Single replacements in a nanobody against a Gammaproteobacterial tautomerase

The target is a tautomerase enzyme from Gammaproteobacteria, and the binder is a nanobody.

Target sequence: MPFTRIALSKERFETVHAKISIILQQCLEEHFDVPTEDCFQMFDIFEPQQIKFNSYYPNLTQGRSESGILFHIFAGKTRSHAQKRALYRALNQRLTHEITISAEDIMVIIQFNNVEDWSFSSGLSAKDL

Starting binder sequence: EVQLVESGGGLVQAGGSLRLSCAASGFTVSNEVMTWYRQAPGKEREWVAAIDSLGRTNYADSVKGRFTISRDNSKNTVYLQMNSLKPEDTAVYYCNVLIATGPVRGRDYWGQGTQVTVSS

The two are predicted to dock like this:
């Protein structure tokens, strides 16, 4: 059920989008109570001028670069703080090890709503399925 | 068939250098992110370095400034140049690639490993 928008540069998309997709899905399945096959991902490609992130907030040392990635995760059921922490840690470790990105360039925002807020297709509410 | 074969390991004294090679077949190294890991006896496997299709690199803090990952696309081979070696670098070194098998599925491939031993 989670839906994720992944904001990244064109260069990142062209070089590593498949690996990002795999890593994200594995982390969601392992740490975020996501069933196998429950996958919705969308890549949003941005030019550097379209992204205006603070370089050092909240306490970064190296700072954010133009090659940063934002994961915006929507989920129809809440998760515990412990599950969110595990997801943040696993995603950061996997990406920094496997796609040549700084730990400080990975941002995750999770937005929870209710099952009734989702219509996957055909005008049907997800709550009525 | 995807295969990775590491070579170039051996015994070297502290402060010395070695160059490891990872010869790949069944895929093109320049299309993938290639990674080196290492594992010392009794320890967990540790990430060392990675290189992506554009040649961007990243390193574990413990090896930054001493190790350099590179590749030769004409030989479909990835290298790890290890300088200023320390006894703590003693480990079996593994080359790794994650190959997509579906839109959000992948399979990790590992070589057999090559032993690096750094004597004090």
């Amino acid at each position: 059920m989670p839906f994720t928008r992944i904001a990244l540069s064109k260069e990142r998309f062209e070089t590593v989008h498949a690996k990002i997709s795999i890593i994200l899905q594995q982390c969601l399945e392992e740490h975020f109570d996501v069933p196998t096959e429950d996958c919705f991902q969308m890549f949003d490609i941005f030019e550097p001028q379209q992204i205006k992130f603070n370089s050092y907030y909240p306490n970064l040392t190296q700072g954010r670069s133009e090659s940063g990635i934002l994961f915006h995760i929507f989920a129809g059921k809440t998760r515990s703080h412990a599950q969110k922490r595990a997801l943040y840690r696993a995603l950061n470790q996997r990406l920094t090890h496997e796609i040549t990105i700084s730990a400080e360039d990975i941002m995750v925002i999770i937005q929870f709503n209710n099952v009734e807020d989702w219509s996957f297709s055909s005008g049907l509410s997800a709550k009525d399925l | 068939e995807v295969q990775l074969v590491e070579s170039g390991g051996g015994l070297v004294q502290a402060g010395g250098s070695l160059r490891l090679s990872c010869a790949a077949s069944g895929f093109t190294v320049s299309n993938e992110v290639m990674t080196w890991y290492r594992q010392a006896p009794g320890k967990e496997r540790e990430w060392v370095a990675a290189i992506d299709s554009l040649g961007r690199t990243n390193y574990a803090d413990s090896v930054k400034g001493r190790f350099t990952i590179s590749r030769d696309n004409s030989k479909n081979t990835v290298y790890l140049q290890m300088n200023s070696l320390k006894p703590e670098d003693t480990a079996v070194y593994y080359c790794n690639v994650l190959i997509a098998t579906g839109p959000v599925r992948g399979r990790d491939y590992w070589g057999q490993g090559t032993q690096v031993t750094v004597s004090s």

Both the structures and the verdicts on binding given here are computed, and no experiment stands behind them. Residues are numbered sequentially along each chain.

1. The first variant carries Arg105 to Phe, in the third binding loop (CDR3). In the parent sequence, here the starting binder, Arg105 forms a salt bridge with target Glu29. What happens to predicted binding with this replacement is that it goes down sharply, and the parent sequence is kept. The model finds no reliable placement for the variant. Phe is uncharged and cannot pair with Glu29, which probably accounts for at least part of the loss.

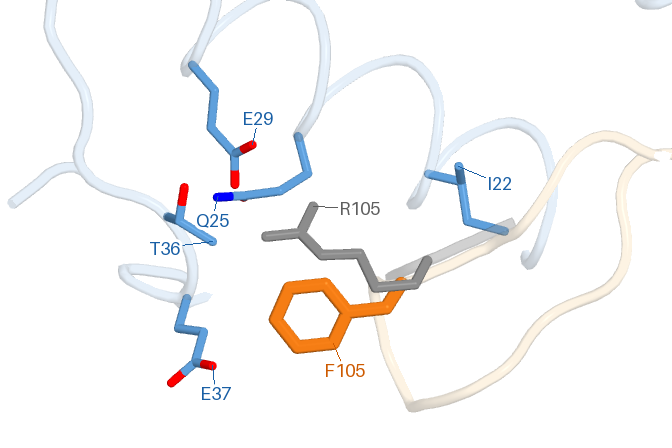
Arg105 to Phe, with the old side chain in gray, the new one in orange and target residues, including Glu29 and Glu37, in blue. Here and below, any dashes link polar atoms that lie close in one sampled model; the text follows the consensus of the predictions, so the two can differ.

2. The next variant carries Val104 to Arg, also in CDR3. Val104 rests against target Gln25 and Cys39. It seems that this replacement, when placed in the parent sequence, is strongly unfavorable to predicted binding, so it is not carried forward. No dependable pose emerges. A likely reason is that a long, charged side chain is a poor substitute for a small nonpolar one beside Cys39.

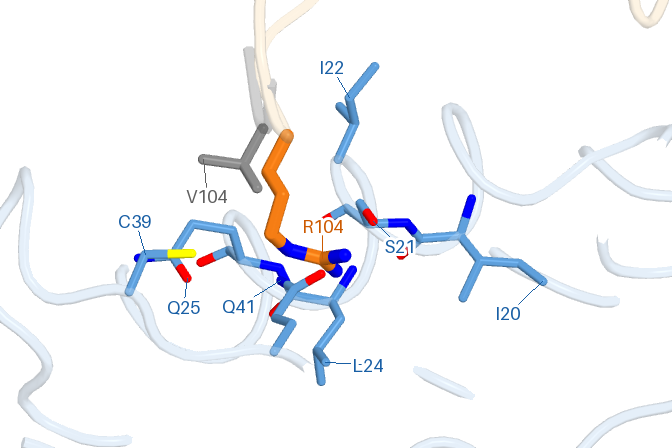
Val104 to Arg, laid onto the earlier design's pose, near target Gln25 and Cys39.

3. Asp108 to His lies towards the end of CDR3. Asp108 has no lasting contact with the target. Predicted binding after this replacement is far stronger, and the variant becomes the parent sequence. His108 hydrogen-bonds to target Arg94 and Glu98. The gain plausibly comes from these new polar contacts at a position that previously contributed none.

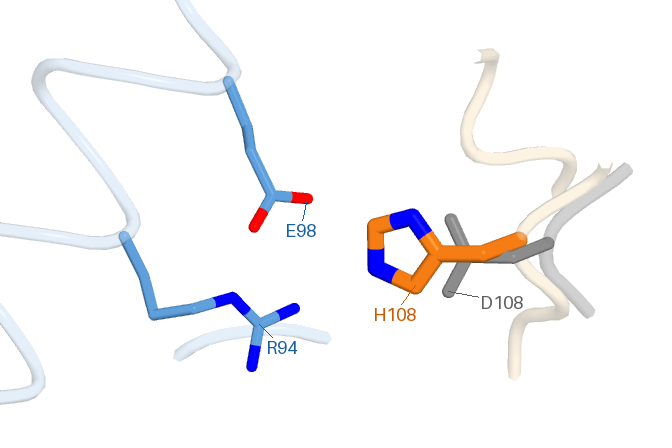
Asp108 to His, with target Arg94 and Glu98.

4. Pro103 to Leu is again in CDR3, where Pro103 only grazes target Ser21. This is probably a neutral change by prediction, and the parent sequence stands. Leu103 makes no steady contact of its own, while the neighboring Val104 now rests against Ser21. One small contact may simply stand in for another.

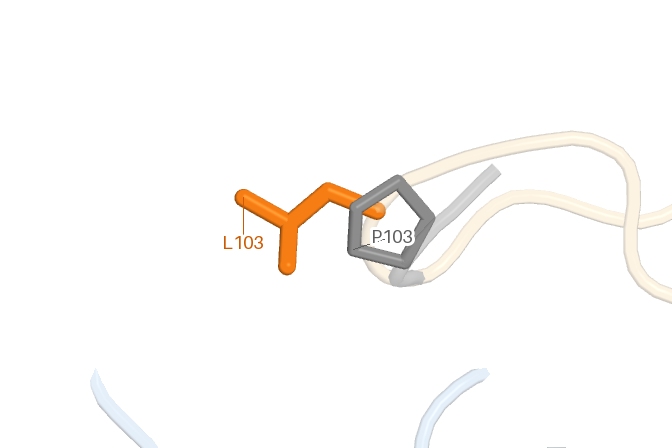
Pro103 to Leu, with no target residue close enough to be drawn.

5. Glu32 to Trp moves to the first binding loop (CDR1). In the parent sequence Glu32 forms a salt bridge with target Lys19. This variant is predicted to underperform the parent sequence by a wide margin, and it is dropped. The modelled complex loses any trustworthy arrangement. Trp carries no charge to pair with Lys19, a likely contributor to the loss.

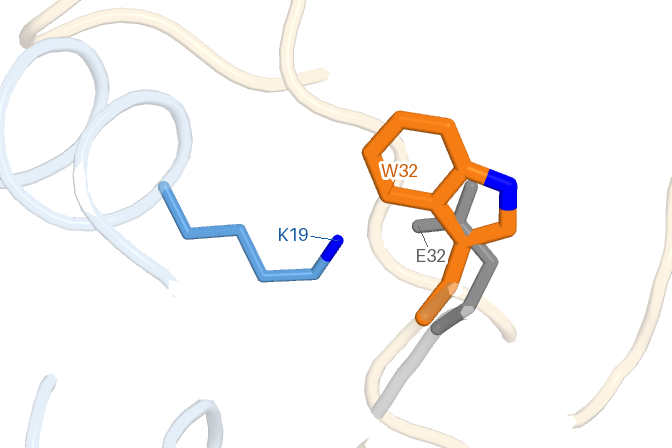
Glu32 to Trp, laid onto the earlier design's pose, with target Lys19.

6. Ala100 to Phe returns to CDR3, where Ala100 lightly touches target Ile22. What happens to predicted binding with this replacement is that it falls steeply, and the parent sequence remains. The variant has no pose that can be relied on. The likely reason is size: a small side chain gives way to a bulky ring close to the target.

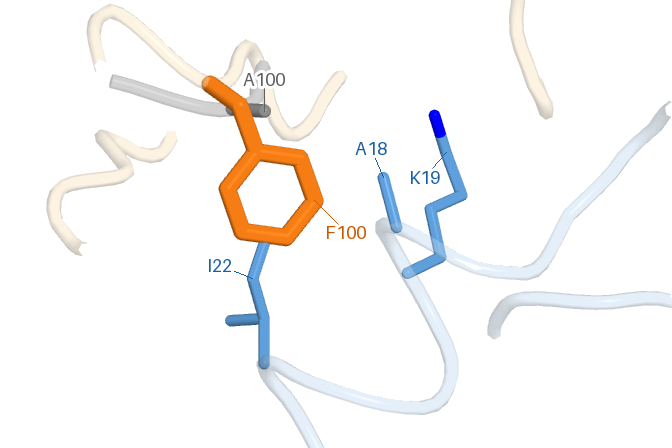
Ala100 to Phe, laid onto the earlier design's pose, near target Ala18, Lys19 and Ile22.

7. Leu54 to Val is in the second binding loop (CDR2). Leu54 lies against target Glu11 and Thr15. It seems that this replacement is inconsequential for predicted binding, and the parent sequence is retained. The shorter Val54 keeps only slight contact with the same two residues, which suggests that the fuller packing of Leu54 adds little here.

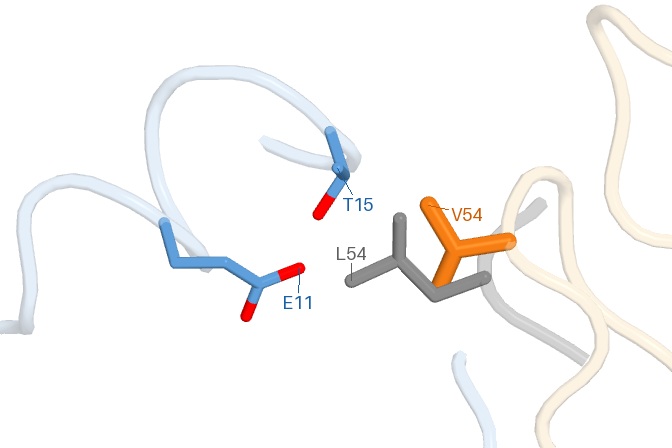
Leu54 to Val, with target Glu11 and Thr15.

8. Ala100 to Gly revisits the position beside target Ile22, this time removing the small side chain. Predicted binding after this replacement is weaker, so the variant is set aside. The light touch on Ile22 survives, and the contacts therefore do not explain the result. Extra flexibility in the loop, common with Gly, is one possibility.

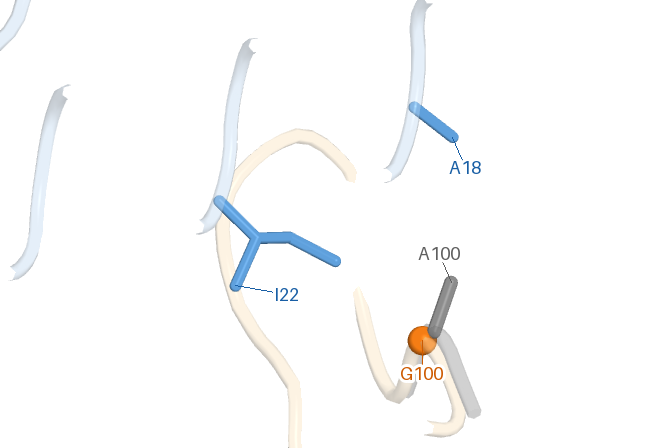
Ala100 to Gly, near target Ala18 and Ile22.

9. Val104 to Trp places a large aromatic side chain where Val104 meets target Gln25 and Cys39. This is probably a better binder by prediction, and it becomes the parent sequence. Trp104 keeps both contacts and also packs against Glu37. Its broader, mostly nonpolar surface is the likely advantage.

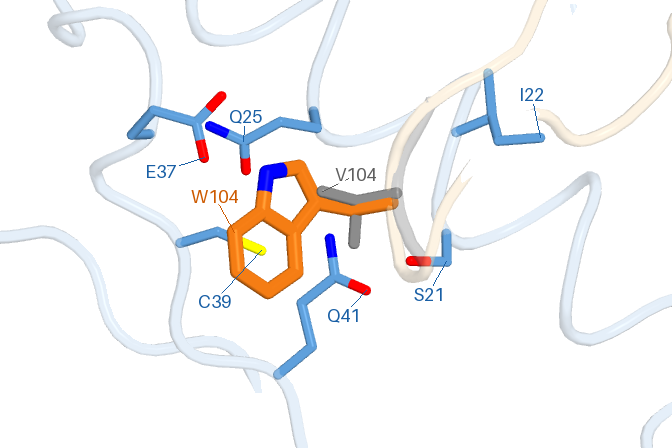
Val104 to Trp, with target Gln25, Glu37 and Cys39 among the residues drawn.

10. Ile51 to Gln is in CDR2, where Ile51 makes only marginal contact with target Thr100. This variant is predicted to outperform the parent sequence and takes its place. Gln51 itself touches Thr100 no more than Ile51 did. Elsewhere, the side chain of Asn58 gains a hydrogen bond to the backbone of target Ile101, so the benefit may be indirect.

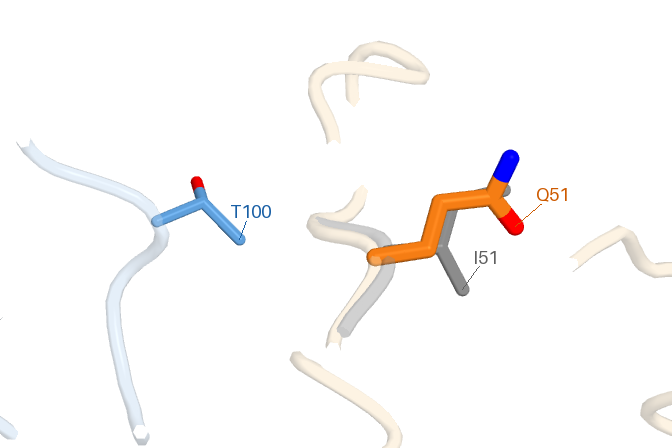
Ile51 to Gln, with target Thr100.

11. Gly106 to His is in CDR3, where Gly106 brushes target Ile22 and Gln26. What happens to predicted binding with this replacement is that it drops severely, and the parent sequence is unchanged. The prediction offers no credible pose. Gly has no side chain, so the added bulk of His probably does not fit at this close approach.

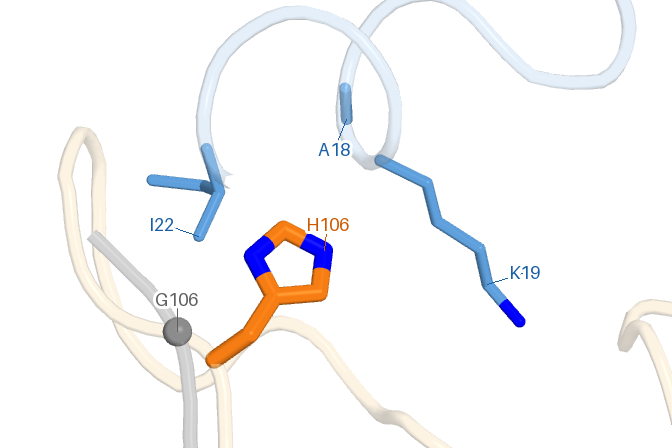
Gly106 to His, near target Ala18, Lys19 and Ile22.

12. Arg56 to Ser is in CDR2. Arg56 forms a salt bridge with target Glu11 but also sits close to Arg12, which has the same charge. It seems that this replacement makes little difference to predicted binding, and it is not adopted. Ser56 touches Thr100 slightly, while Asp52 no longer packs there. Losing the attraction to Glu11 may be balanced by relief from Arg12.

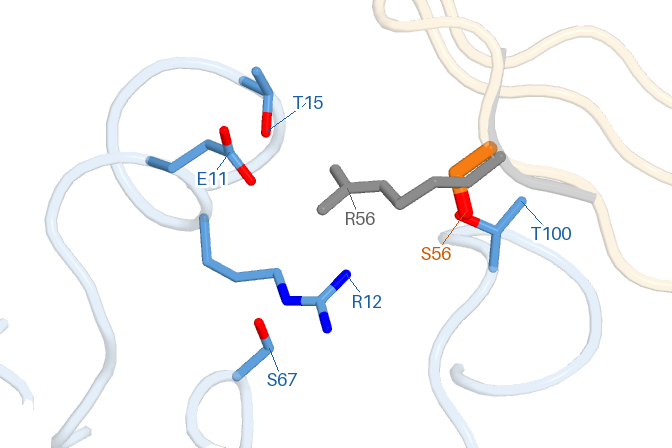
Arg56 to Ser, with target Glu11, Arg12 and Thr100 among the residues drawn.

13. Ala50 to Asn is in CDR2, where Ala50 has slight contact with target His97 and Thr100. Predicted binding after this replacement is about the same, and the parent sequence stays. The Asn50 side chain hydrogen-bonds to the backbone of Thr96 and His97 and to Thr100. Meanwhile, Asp52 bonds to Thr100 through its backbone instead of its side chain. This rearrangement may offset the new bonds.

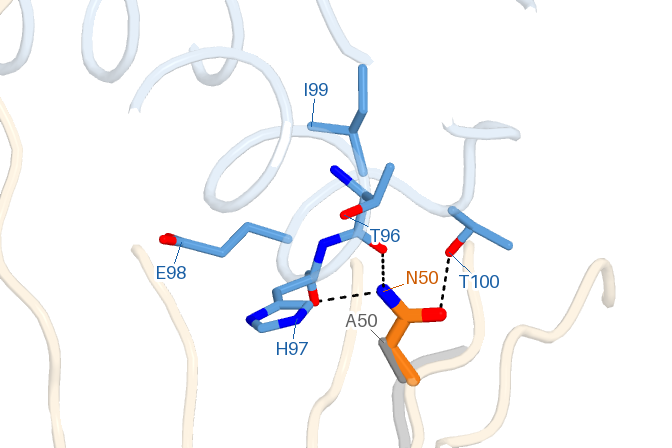
Ala50 to Asn, with target Thr96, His97 and Thr100 among the residues drawn.

14. Trp104 to Thr alters the CDR3 residue that packs on target Gln25, Glu37 and Cys39. This is probably a worse binder by prediction, and Trp104 is kept. Thr104 still reaches Gln25 and Cys39 but loses Glu37. The smaller side chain offers less surface, a plausible reason for the decline.

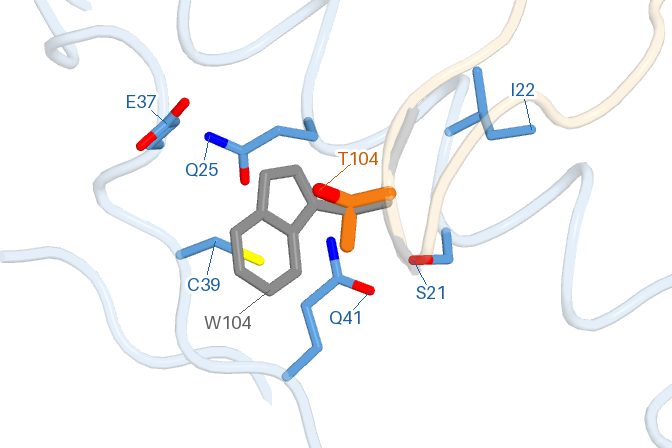
Trp104 to Thr, with target Gln25, Glu37 and Cys39 among the residues drawn.

15. Leu98 to Glu is in CDR3. Leu98 packs on target Lys19, Ile22 and Ile23, and its backbone hydrogen-bonds to Lys19. This variant is predicted to fall far short of the parent sequence and is rejected. No convincing pose remains. A negative charge might suit Lys19, but it is probably costly beside two isoleucines.

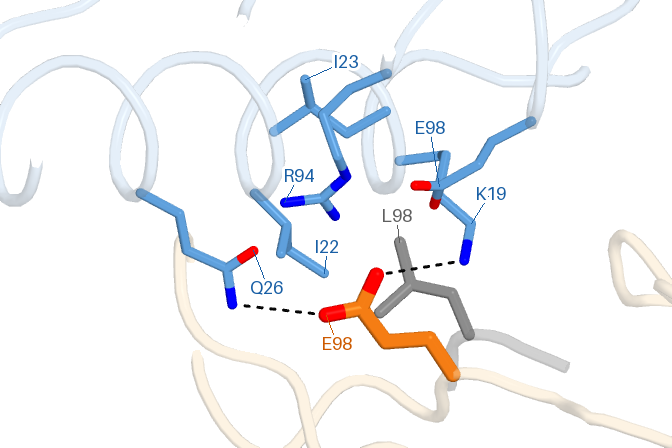
Leu98 to Glu, with target Lys19, Ile22 and Ile23 among the residues drawn.

16. Arg56 to His revisits the CDR2 residue paired with target Glu11 and close to Arg12. What happens to predicted binding with this replacement is that it stays put, and so does the parent sequence. His56 lightly touches Glu11 and Thr100. As with Ser56, a lost salt bridge may be offset by less repulsion from Arg12.

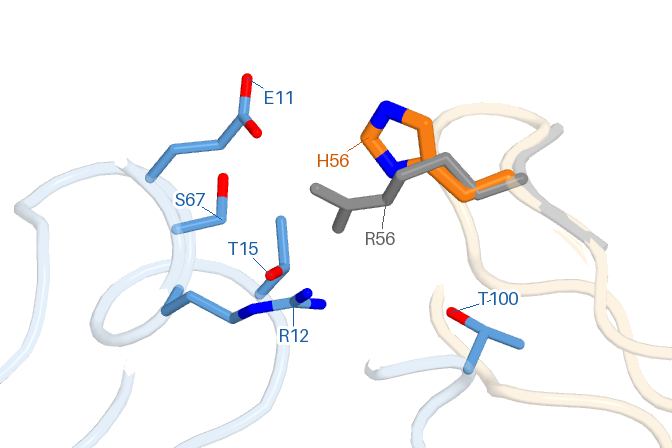
Arg56 to His, with target Glu11, Arg12 and Thr100 among the residues drawn.

17. Gly106 to Tyr puts an aromatic side chain at the CDR3 position that skims target Ile22 and Gln26. It seems that this replacement is highly unfavorable to predicted binding, and Gly106 remains. Again the model cannot place the binder with confidence. Bulk is the likely problem, as it was with His106.

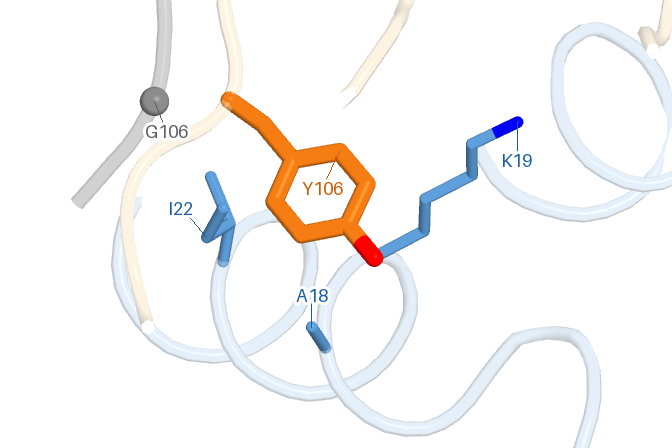
Gly106 to Tyr, near target Ala18, Lys19 and Ile22.

18. Asn58 to Leu is in CDR2. The Asn58 side chain hydrogen-bonds to the backbone of target Thr96 and Ile101 and packs on Thr100. Predicted binding after this replacement is weaker, and the parent sequence is kept. Leu58 packs on Thr96 and Thr100 but, being nonpolar, cannot replace the hydrogen bonds, which probably explains the loss.

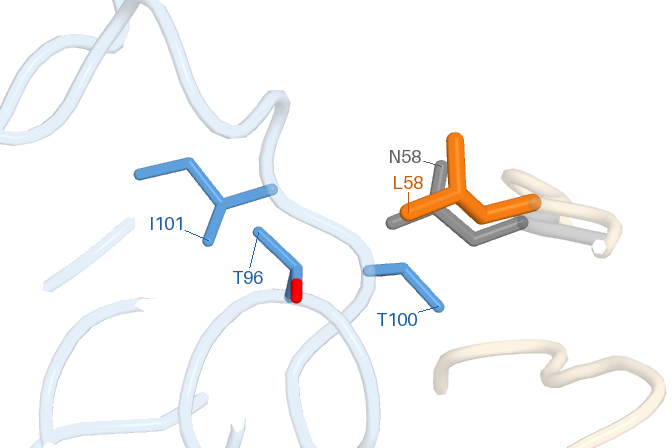
Asn58 to Leu, with target Thr96, Thr100 and Ile101.

The best sequence overall is the variant from the tenth comparison, which combines Asp108 to His, Val104 to Trp and Ile51 to Gln. It is predicted to bind far better than the starting binder, through a confidently modelled interface.

Final binder sequence: EVQLVESGGGLVQAGGSLRLSCAASGFTVSNEVMTWYRQAPGKEREWVAAQDSLGRTNYADSVKGRFTISRDNSKNTVYLQMNSLKPEDTAVYYCNVLIATGPWRGRHYWGQGTQVTVSS

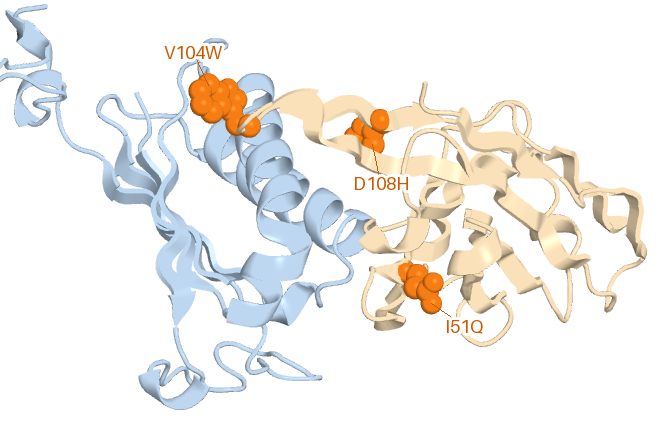
The whole final complex, with the target in pale blue, the binder in pale orange and the side chains that differ from the start as orange spheres.

For this target, the predictions favor a binder whose charges answer those of the enzyme. Glu32 pairs with target Lys19, and Arg105 pairs with Glu29 and, in the final model, Glu37; an uncharged aromatic residue at either position is predicted to be very costly. His at 108 is favored, with a hydrogen bond to Glu98 in the final complex.

Position 98 calls for a nonpolar side chain against Lys19, Ile22 and Ile23, and a negative charge there is best avoided. Position 104 favors a broad aromatic one over Gln25, Glu37 and Cys39: Trp is predicted to be better than Val or Thr, while Arg fares badly when tried in the starting binder. Position 58 needs a polar side chain that can hydrogen-bond to the target's backbone, as Asn does. Gln at 51 is favored over Ile, though its own contacts do not show why.

Small residues matter where the loop runs close to the helix carrying Ile22. Gly106 should not be enlarged, and Ala100 is best left alone, since both Phe and Gly are predicted to weaken binding. Positions 50, 54, 56 and 103 look more tolerant, at least of the replacements tried. Arg56 shows that a visible salt bridge need not be essential, particularly with a like charge nearby.